# Replacements in a nanobody designed against a bacterial HNH domain-containing protein

Target, a bacterial HNH domain-containing protein: MNDYEIDYSKYPNLEQEEESEKCALCEREKRLSFHHLIPKKMHRRKNFLKKFGKEEMKKRGIRVCRKCHSTIHKFWDEKTLGETYNTKEKLMETEEMQKFVTWVKKVR

Starting nanobody, numbered sequentially along the chain: QLQLVESGGGLVQAGGSMRLSCAASRNIIGYFMGWHRQAPGKQRELVAKILADITIYADSVKGRFTISRDNTKNTVYLQMNSLKVEDTAVYYCAAIDIDTDEDYWGQGTQVTVSS

Folding the sequences together gives this model.
């Protein structure tokens, strides 16, 4: 049976949005979403299927805050992300991501 | 509502230089600021964009154009050097809120490069 019931009487504002963990890129405690390191649009491409396989592409990802998630897609198109920046380590090696992570920590 | 006003366009000879300015109605720190252009009969295309000290350029302008910003004046600049006739277009300032992805556009300034 389900053990996940939260007693909202202890936390009257929790029902709005209280879950947070650290963003995989900027490490701020924010609401996170899943970034496919190989974007979904690439999953049906024959060269990506051959190179990575469907199951790896579905599971390879990081949990990131909204600012990081949006900004990744503003730096690079989805083909470039899938071909070149398809791991957390490759993303963080770029000058763009290093500068952005430093900056975003300052603006809250 | 963020408002953007471009200035600095006009006529310039090929090989010359020109600086565009984009004044924003409020603080620009949380925005991807950028320049786009639209030549007659063509689709609007990205020229350059900036967030903090991160700059991104279209291949056609790399090495010739420089985007910069002055947060104390809420202004973004596009320095255009070694201008070519192919750079003739209406240039638009744009801002994208990095939290909401909402975009804002200026009305544009004409840049004409004569041979």

All structures and binding outcomes described here were computed predictions rather than measurements.

## I98L

In the binder's CDR3, I98 rested against target K67 and W103. Introducing I98L was predicted to improve binding, and the mutant became the working design. The leucine made only light contact with target R66, K67, S70, T71, K74 and F100. Its different branching may have suited the site, although these contacts did not clearly explain the gain.

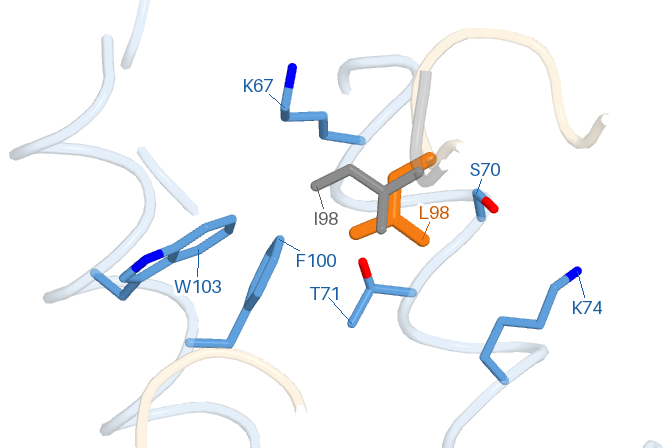
I98L, with the old side chain in gray, the new one in orange and target K67, S70, T71, K74, F100 and W103 in blue. The close-ups each come from a single predicted structure, whose polar contacts are dashed; the text follows the consensus of the predictions, so the two can differ.

## G30E+I56Q+D101M

Binder G30 had no stable contact, I56 lay against target F75, and D101 formed a hydrogen bond to target S70 and a salt bridge with K74. Under G30E+I56Q+D101M, the modelled interaction was essentially unaffected, and the working design was retained.

E30 paired with target K67 and touched V107, Q56 added a hydrogen bond to the target F75 backbone, and the L98 backbone bonded to target S70. M101 merely leaned on target K74, while binder T100 lost its backbone hydrogen bond to target R66. Gains and losses may have cancelled.

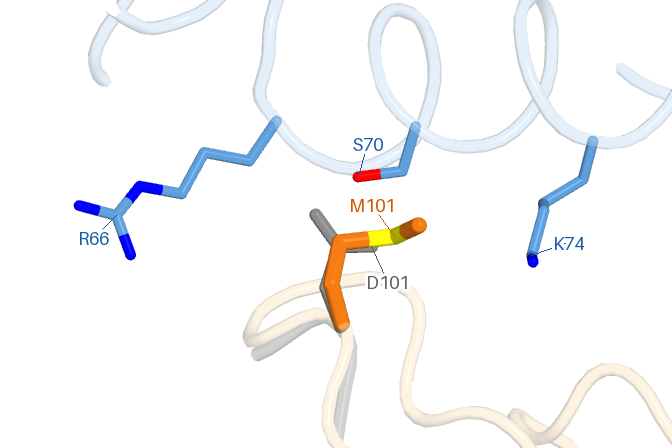
D101M with target R66, S70 and K74.

## I54V

In CDR2, I54 contacted target F75, E96, K99 and F100. The computed verdict on I54V was roughly unchanged binding, and it was not adopted. The shorter valine kept all these neighbours except F100, suggesting that this contact contributed little.

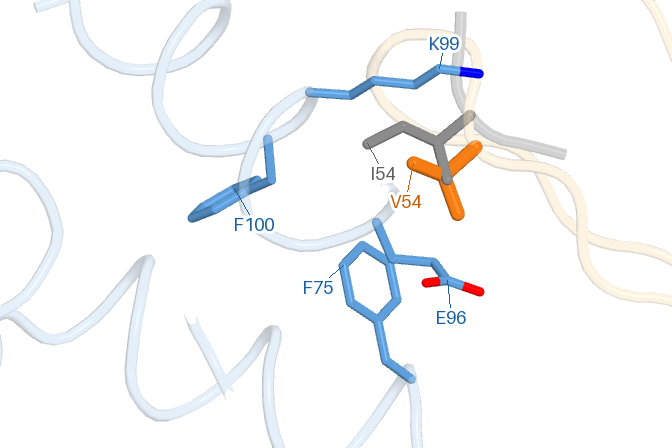
I54V with target F75, E96, K99 and F100.

## A52L+D53S+D99Y

Binder A52 sat against target W103, and D53 grazed target K99. D99 lay in a salt bridge with target K67, its backbone hydrogen-bonded to R66. Together, A52L+D53S+D99Y greatly reduced predicted affinity and were discarded. The mutant could not be placed reliably on the target. Crowding at W103 and loss of the charge pair were plausible causes that could not be separated.

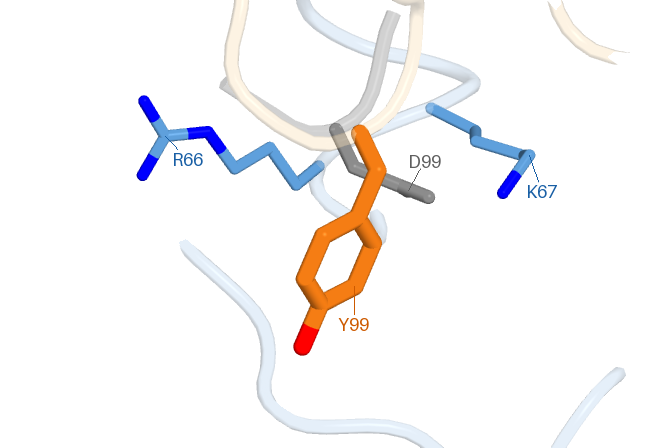
D99Y, overlaid on the earlier design's pose, with target R66 and K67.

## G30E+D103E

Neither G30 in CDR1 nor D103 in CDR3 contacted the target consistently. G30E+D103E was predicted to be a stronger binder than the working design and took its place. E30 formed a salt bridge with target K67 and touched V107, binder D53 settled against target K99, and E103 found no stable partner. The new charge pair was the likeliest explanation, although neither replacement was tested alone.

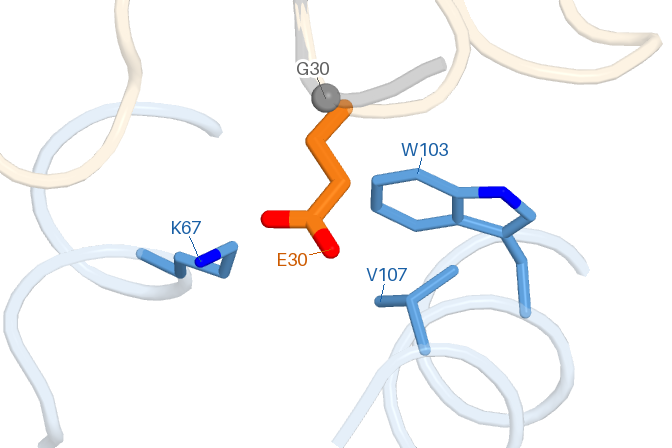
G30E with target K67, W103 and V107.

## Y57F+I96T+E102P

Binder I96 rested on target K74, whereas Y57 and E102 had no lasting contacts. Predicted binding after Y57F+I96T+E102P was reduced, and the mutant was set aside. T96 only brushed K74, and target S70 lost its hydrogen bond to binder D101 while gaining one to the L98 backbone. Proline restricts the backbone and may have reshaped CDR3, but no single replacement could be blamed.

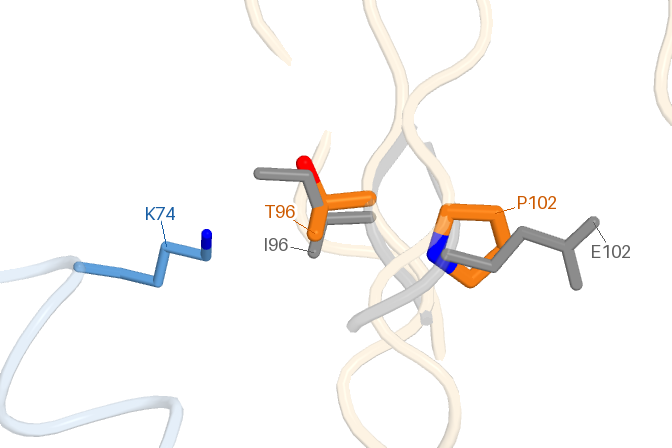
I96T+E102P with target K74.

## K49A+I56Q+I96T

Binder K49 hydrogen-bonded to the backbone of target K74, while I56 and I96 lay against target F75 and K74, respectively. With K49A+I56Q+I96T introduced, binding was expected to improve, and all three entered the working design.

A49 made no stable contact, but Q56 hydrogen-bonded to the F75 backbone and T96 to K74, both preserving their packing. Binder L51 also reached F75, and the L98 backbone bonded to target S70. The salt bridge to K74 passed from binder D101 to E103. Removing a lysine near K74 while adding polar partners may have suited this charged patch, with credit belonging to the combination.

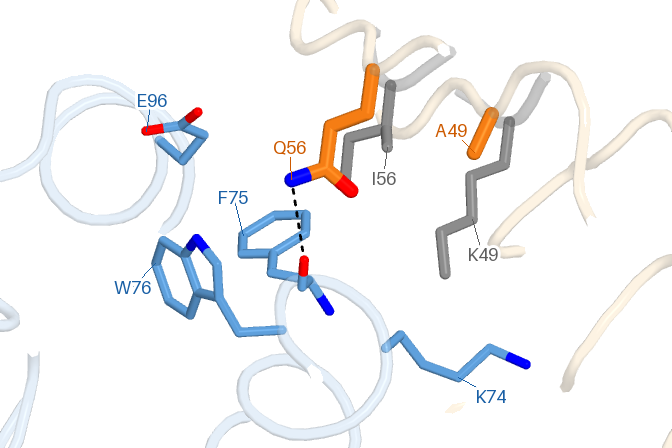
K49A+I56Q with target K74, F75, W76 and E96.

## L98D

Binder L98 nestled against target K67 and S70, with a backbone hydrogen bond to the latter. Under L98D, the modelled interaction was strongly disfavoured, so leucine stayed. No dependable bound arrangement emerged. Despite the nearby lysines, the position probably required nonpolar packing, and stripping water from a carboxylate there would have been costly.

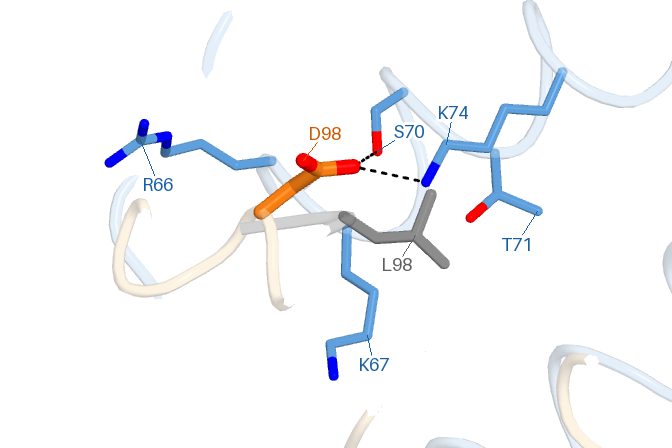
L98D with target R66, K67, S70, T71 and K74.

## E30N+I54V

Binder E30 paired with target K67 and touched V107, while I54 contacted target F75, E96, K99 and F100. The predicted verdict on E30N+I54V was reduced binding, and neither was kept. N30 lost the salt bridge and only skimmed target W103 and V107, although binder I29 now met V107. V54 again fell short of F100. Because I54V alone had been neutral in an earlier background, loss of the glutamate was the likelier cause.

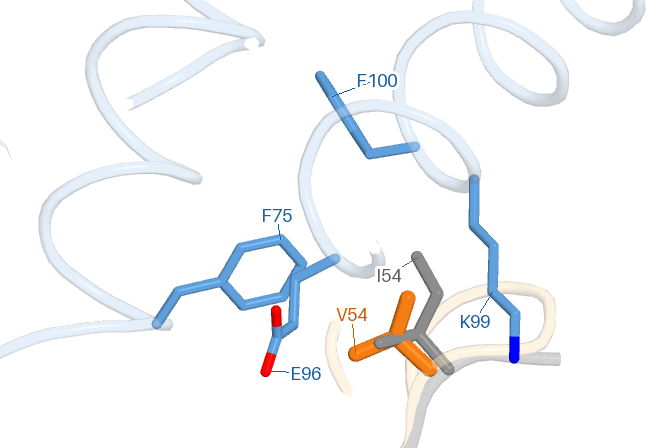
I54V with target F75, E96, K99 and F100.

## T96V

Binder T96 both touched and hydrogen-bonded to target K74. The T96V replacement lowered predicted affinity and was not retained. Valine preserved the packing but lost the hydrogen bond. Since the two side chains are close in shape, the comparison suggested that the threonine hydroxyl was useful in this setting.

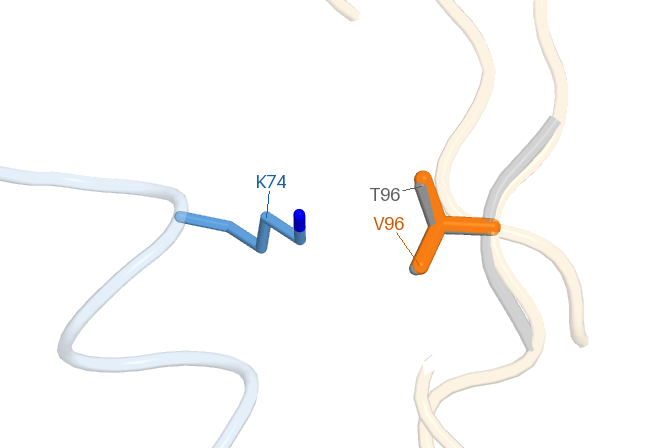
T96V with target K74.

## D99T

Binder D99 lay alongside target K67 and formed a salt bridge with it. D99T was modelled as a weaker binder than the working design, which stood. Threonine made only glancing contact with target R66 and K67. A neutral hydroxyl apparently could not stand in for a negative charge beside these basic residues.

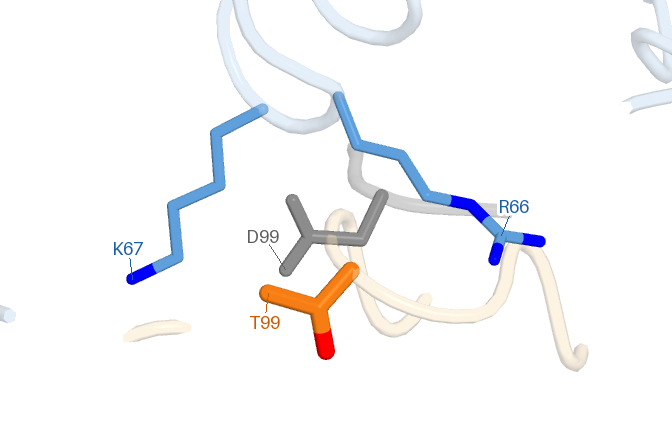
D99T with target R66 and K67.

## Q56D

Binder Q56 rested on target F75 and hydrogen-bonded to its backbone. Computed binding after Q56D was sharply reduced, and glutamine was kept. D56 had no persistent contact, and binder F32 also lost touch with F75. Aspartate is shorter and lacks the amide hydrogen-bond donor, which probably prevented the backbone interaction. Repulsion from target E96 may have contributed.

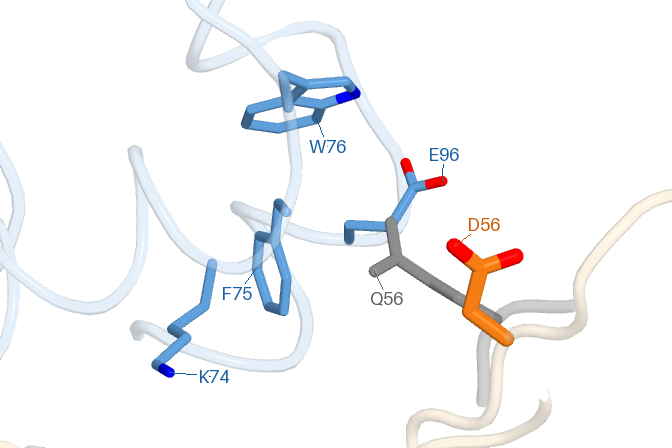
Q56D with target K74, F75, W76 and E96.

## L51H+D53E+L98Y

Binder L51 sat among target F75, F100 and W103, and D53 grazed target K99. L98 contacted target K67 and S70, bonding to S70 through its backbone. Introducing L51H+D53E+L98Y was predicted to weaken binding greatly, and the mutant was dropped. No reliable complex was obtained, leaving the cause uncertain. A polar histidine may have suited the aromatic patch poorly, or tyrosine may have been too bulky at position 98.

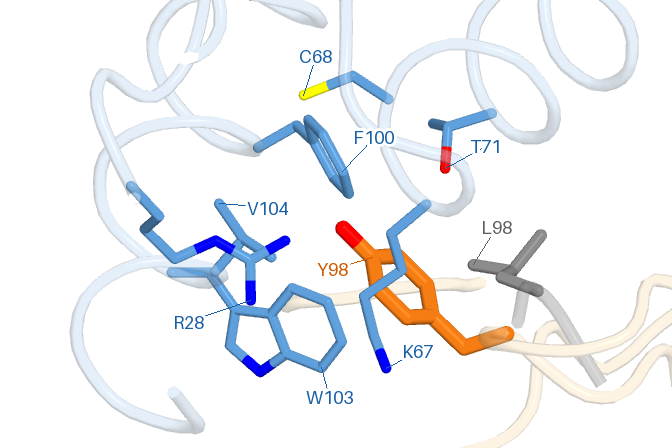
L98Y, overlaid on the earlier design's pose, with target residues including K67, T71, F100 and W103.

## L51M+D99E

Binder L51 touched target F75, F100 and W103, and D99 was paired with target K67. Under L51M+D99E, the predicted interaction was heavily disfavoured, and the working design was unchanged. M51 kept F100 and W103 but lost F75. E99 still touched K67 and made a backbone hydrogen bond to target R66, but the salt bridge disappeared. Both replacements conserved chemical character, so length and shape probably mattered at one or both sites.

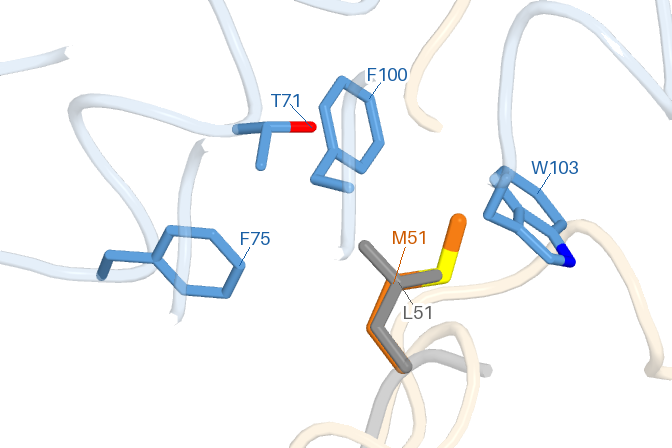
L51M with target T71, F75, F100 and W103.

## L98F

Binder L98 lay against target K67 and S70 and held its backbone hydrogen bond to S70. The computed verdict on L98F was greatly reduced binding, so leucine again remained. The mutant had no well-defined position on the target. Hydrophobicity alone seemed insufficient, perhaps because a rigid ring could not fit the space that leucine occupied.

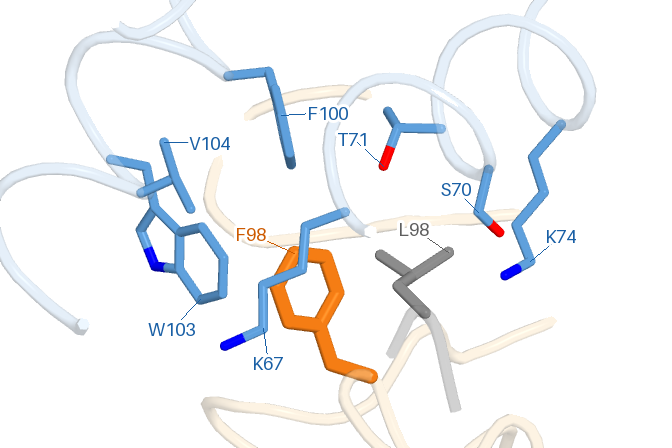
L98F with target residues including K67, S70, F100 and W103.

## F32E+I54F

In CDR1, F32 leaned on target K74 and F75, while binder I54 contacted target F75, E96, K99 and F100. The F32E+I54F replacements severely reduced expected affinity and were rejected. No trustworthy binding geometry was found. Glutamate may have sacrificed aromatic packing, and phenylalanine may have overfilled position 54, but their effects were not isolated.

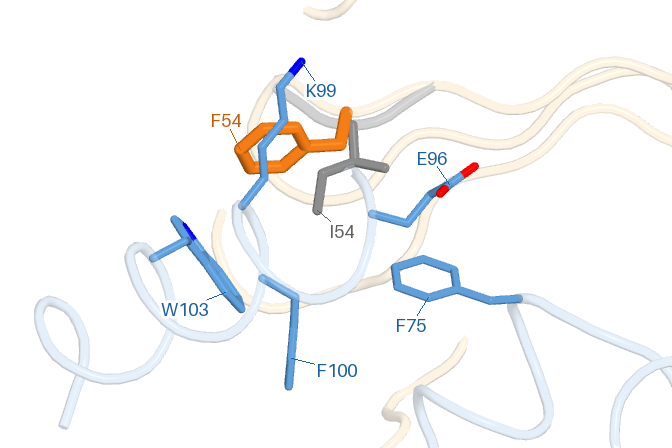
I54F, overlaid on the earlier design's pose, with target F75, E96, K99, F100 and W103.

## A49K+L51I+E102D

Binder A49 and E102 lacked stable contacts, whereas L51 touched target F75, F100 and W103. Relative to the working design, A49K+L51I+E102D was predicted to be a weaker binder and was not adopted. K49 regained its hydrogen bond to the target K74 backbone, and I51 kept the same aromatic neighbours. Binder Q56 also bonded to target E96, and L98 reached target F100. These added contacts did not explain the decline.

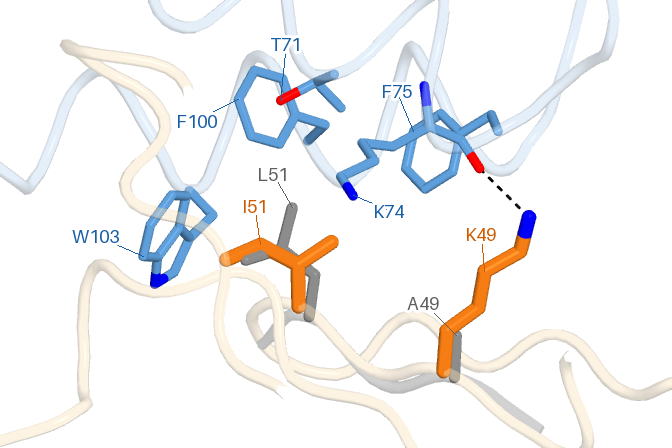
A49K+L51I with target T71, K74, F75, F100 and W103.

## E30V+A52I+D53W

Binder E30 paired with target K67 and touched V107, A52 sat against target W103, and D53 brushed target K99. Predicted binding after E30V+A52I+D53W was much reduced, and the working design was kept. The complex could not be modelled with confidence. Loss of the salt bridge, extra bulk in CDR2, or both may have been responsible.

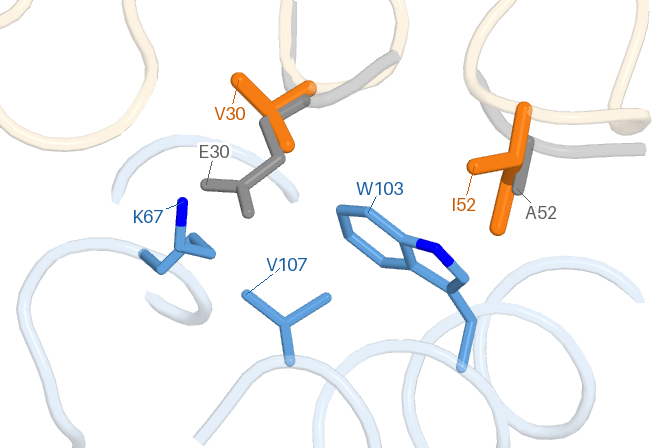
E30V+A52I with target K67, W103 and V107.

## G30E+K49A+I56Q+I96T+I98L+D103E

The best design overall carried these six replacements. It was predicted to bind far better than the starting nanobody, with moderate confidence in the modelled interface.

Final sequence: QLQLVESGGGLVQAGGSMRLSCAASRNIIEYFMGWHRQAPGKQRELVAAILADITQYADSVKGRFTISRDNTKNTVYLQMNSLKVEDTAVYYCAATDLDTDEEYWGQGTQVTVSS

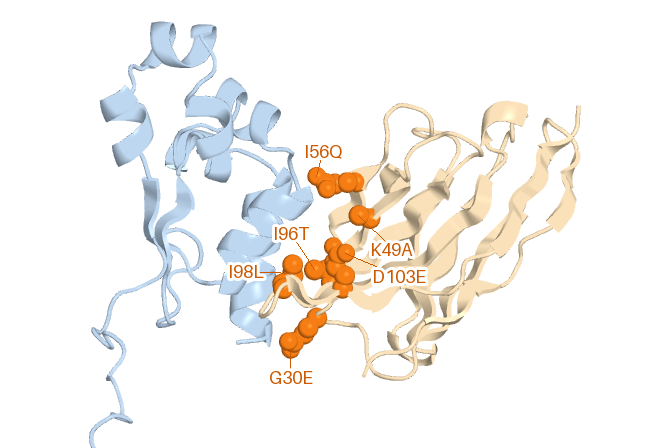
The whole final complex, with the target in pale blue, the binder in pale orange and side chains that differ from the start as orange spheres.

The predictions favoured acidic and polar partners for the target's basic residues R66, K67 and K74. Binder E30 and D99 paired with K67, D101 with R66, and E103 with K74. Hydrogen bonds supplemented these pairs, joining T96 to target K74, the T100 backbone to target R66, and both D101 and the L98 backbone to target S70. Single replacements supported aspartate over threonine at position 99 and threonine over valine at 96.

Against the target's aromatic F75, F100 and W103, the predictions favoured closely fitting nonpolar side chains: phenylalanine at binder position 32, leucine at 51, alanine at 52, and isoleucine or valine at 54. The first three preferences rested only on combined mutants. Glutamine at 56 reached the F75 backbone and was favoured in combination with alanine at 49 and threonine at 96. Leucine was the best residue tried at 98.

The clearest things to avoid, by prediction, were aspartate at 56 or 98 and an aromatic ring at 98. Mutants that enlarged the side chains at 52 or 54, or gave up a salt bridge to target K67, also fared poorly.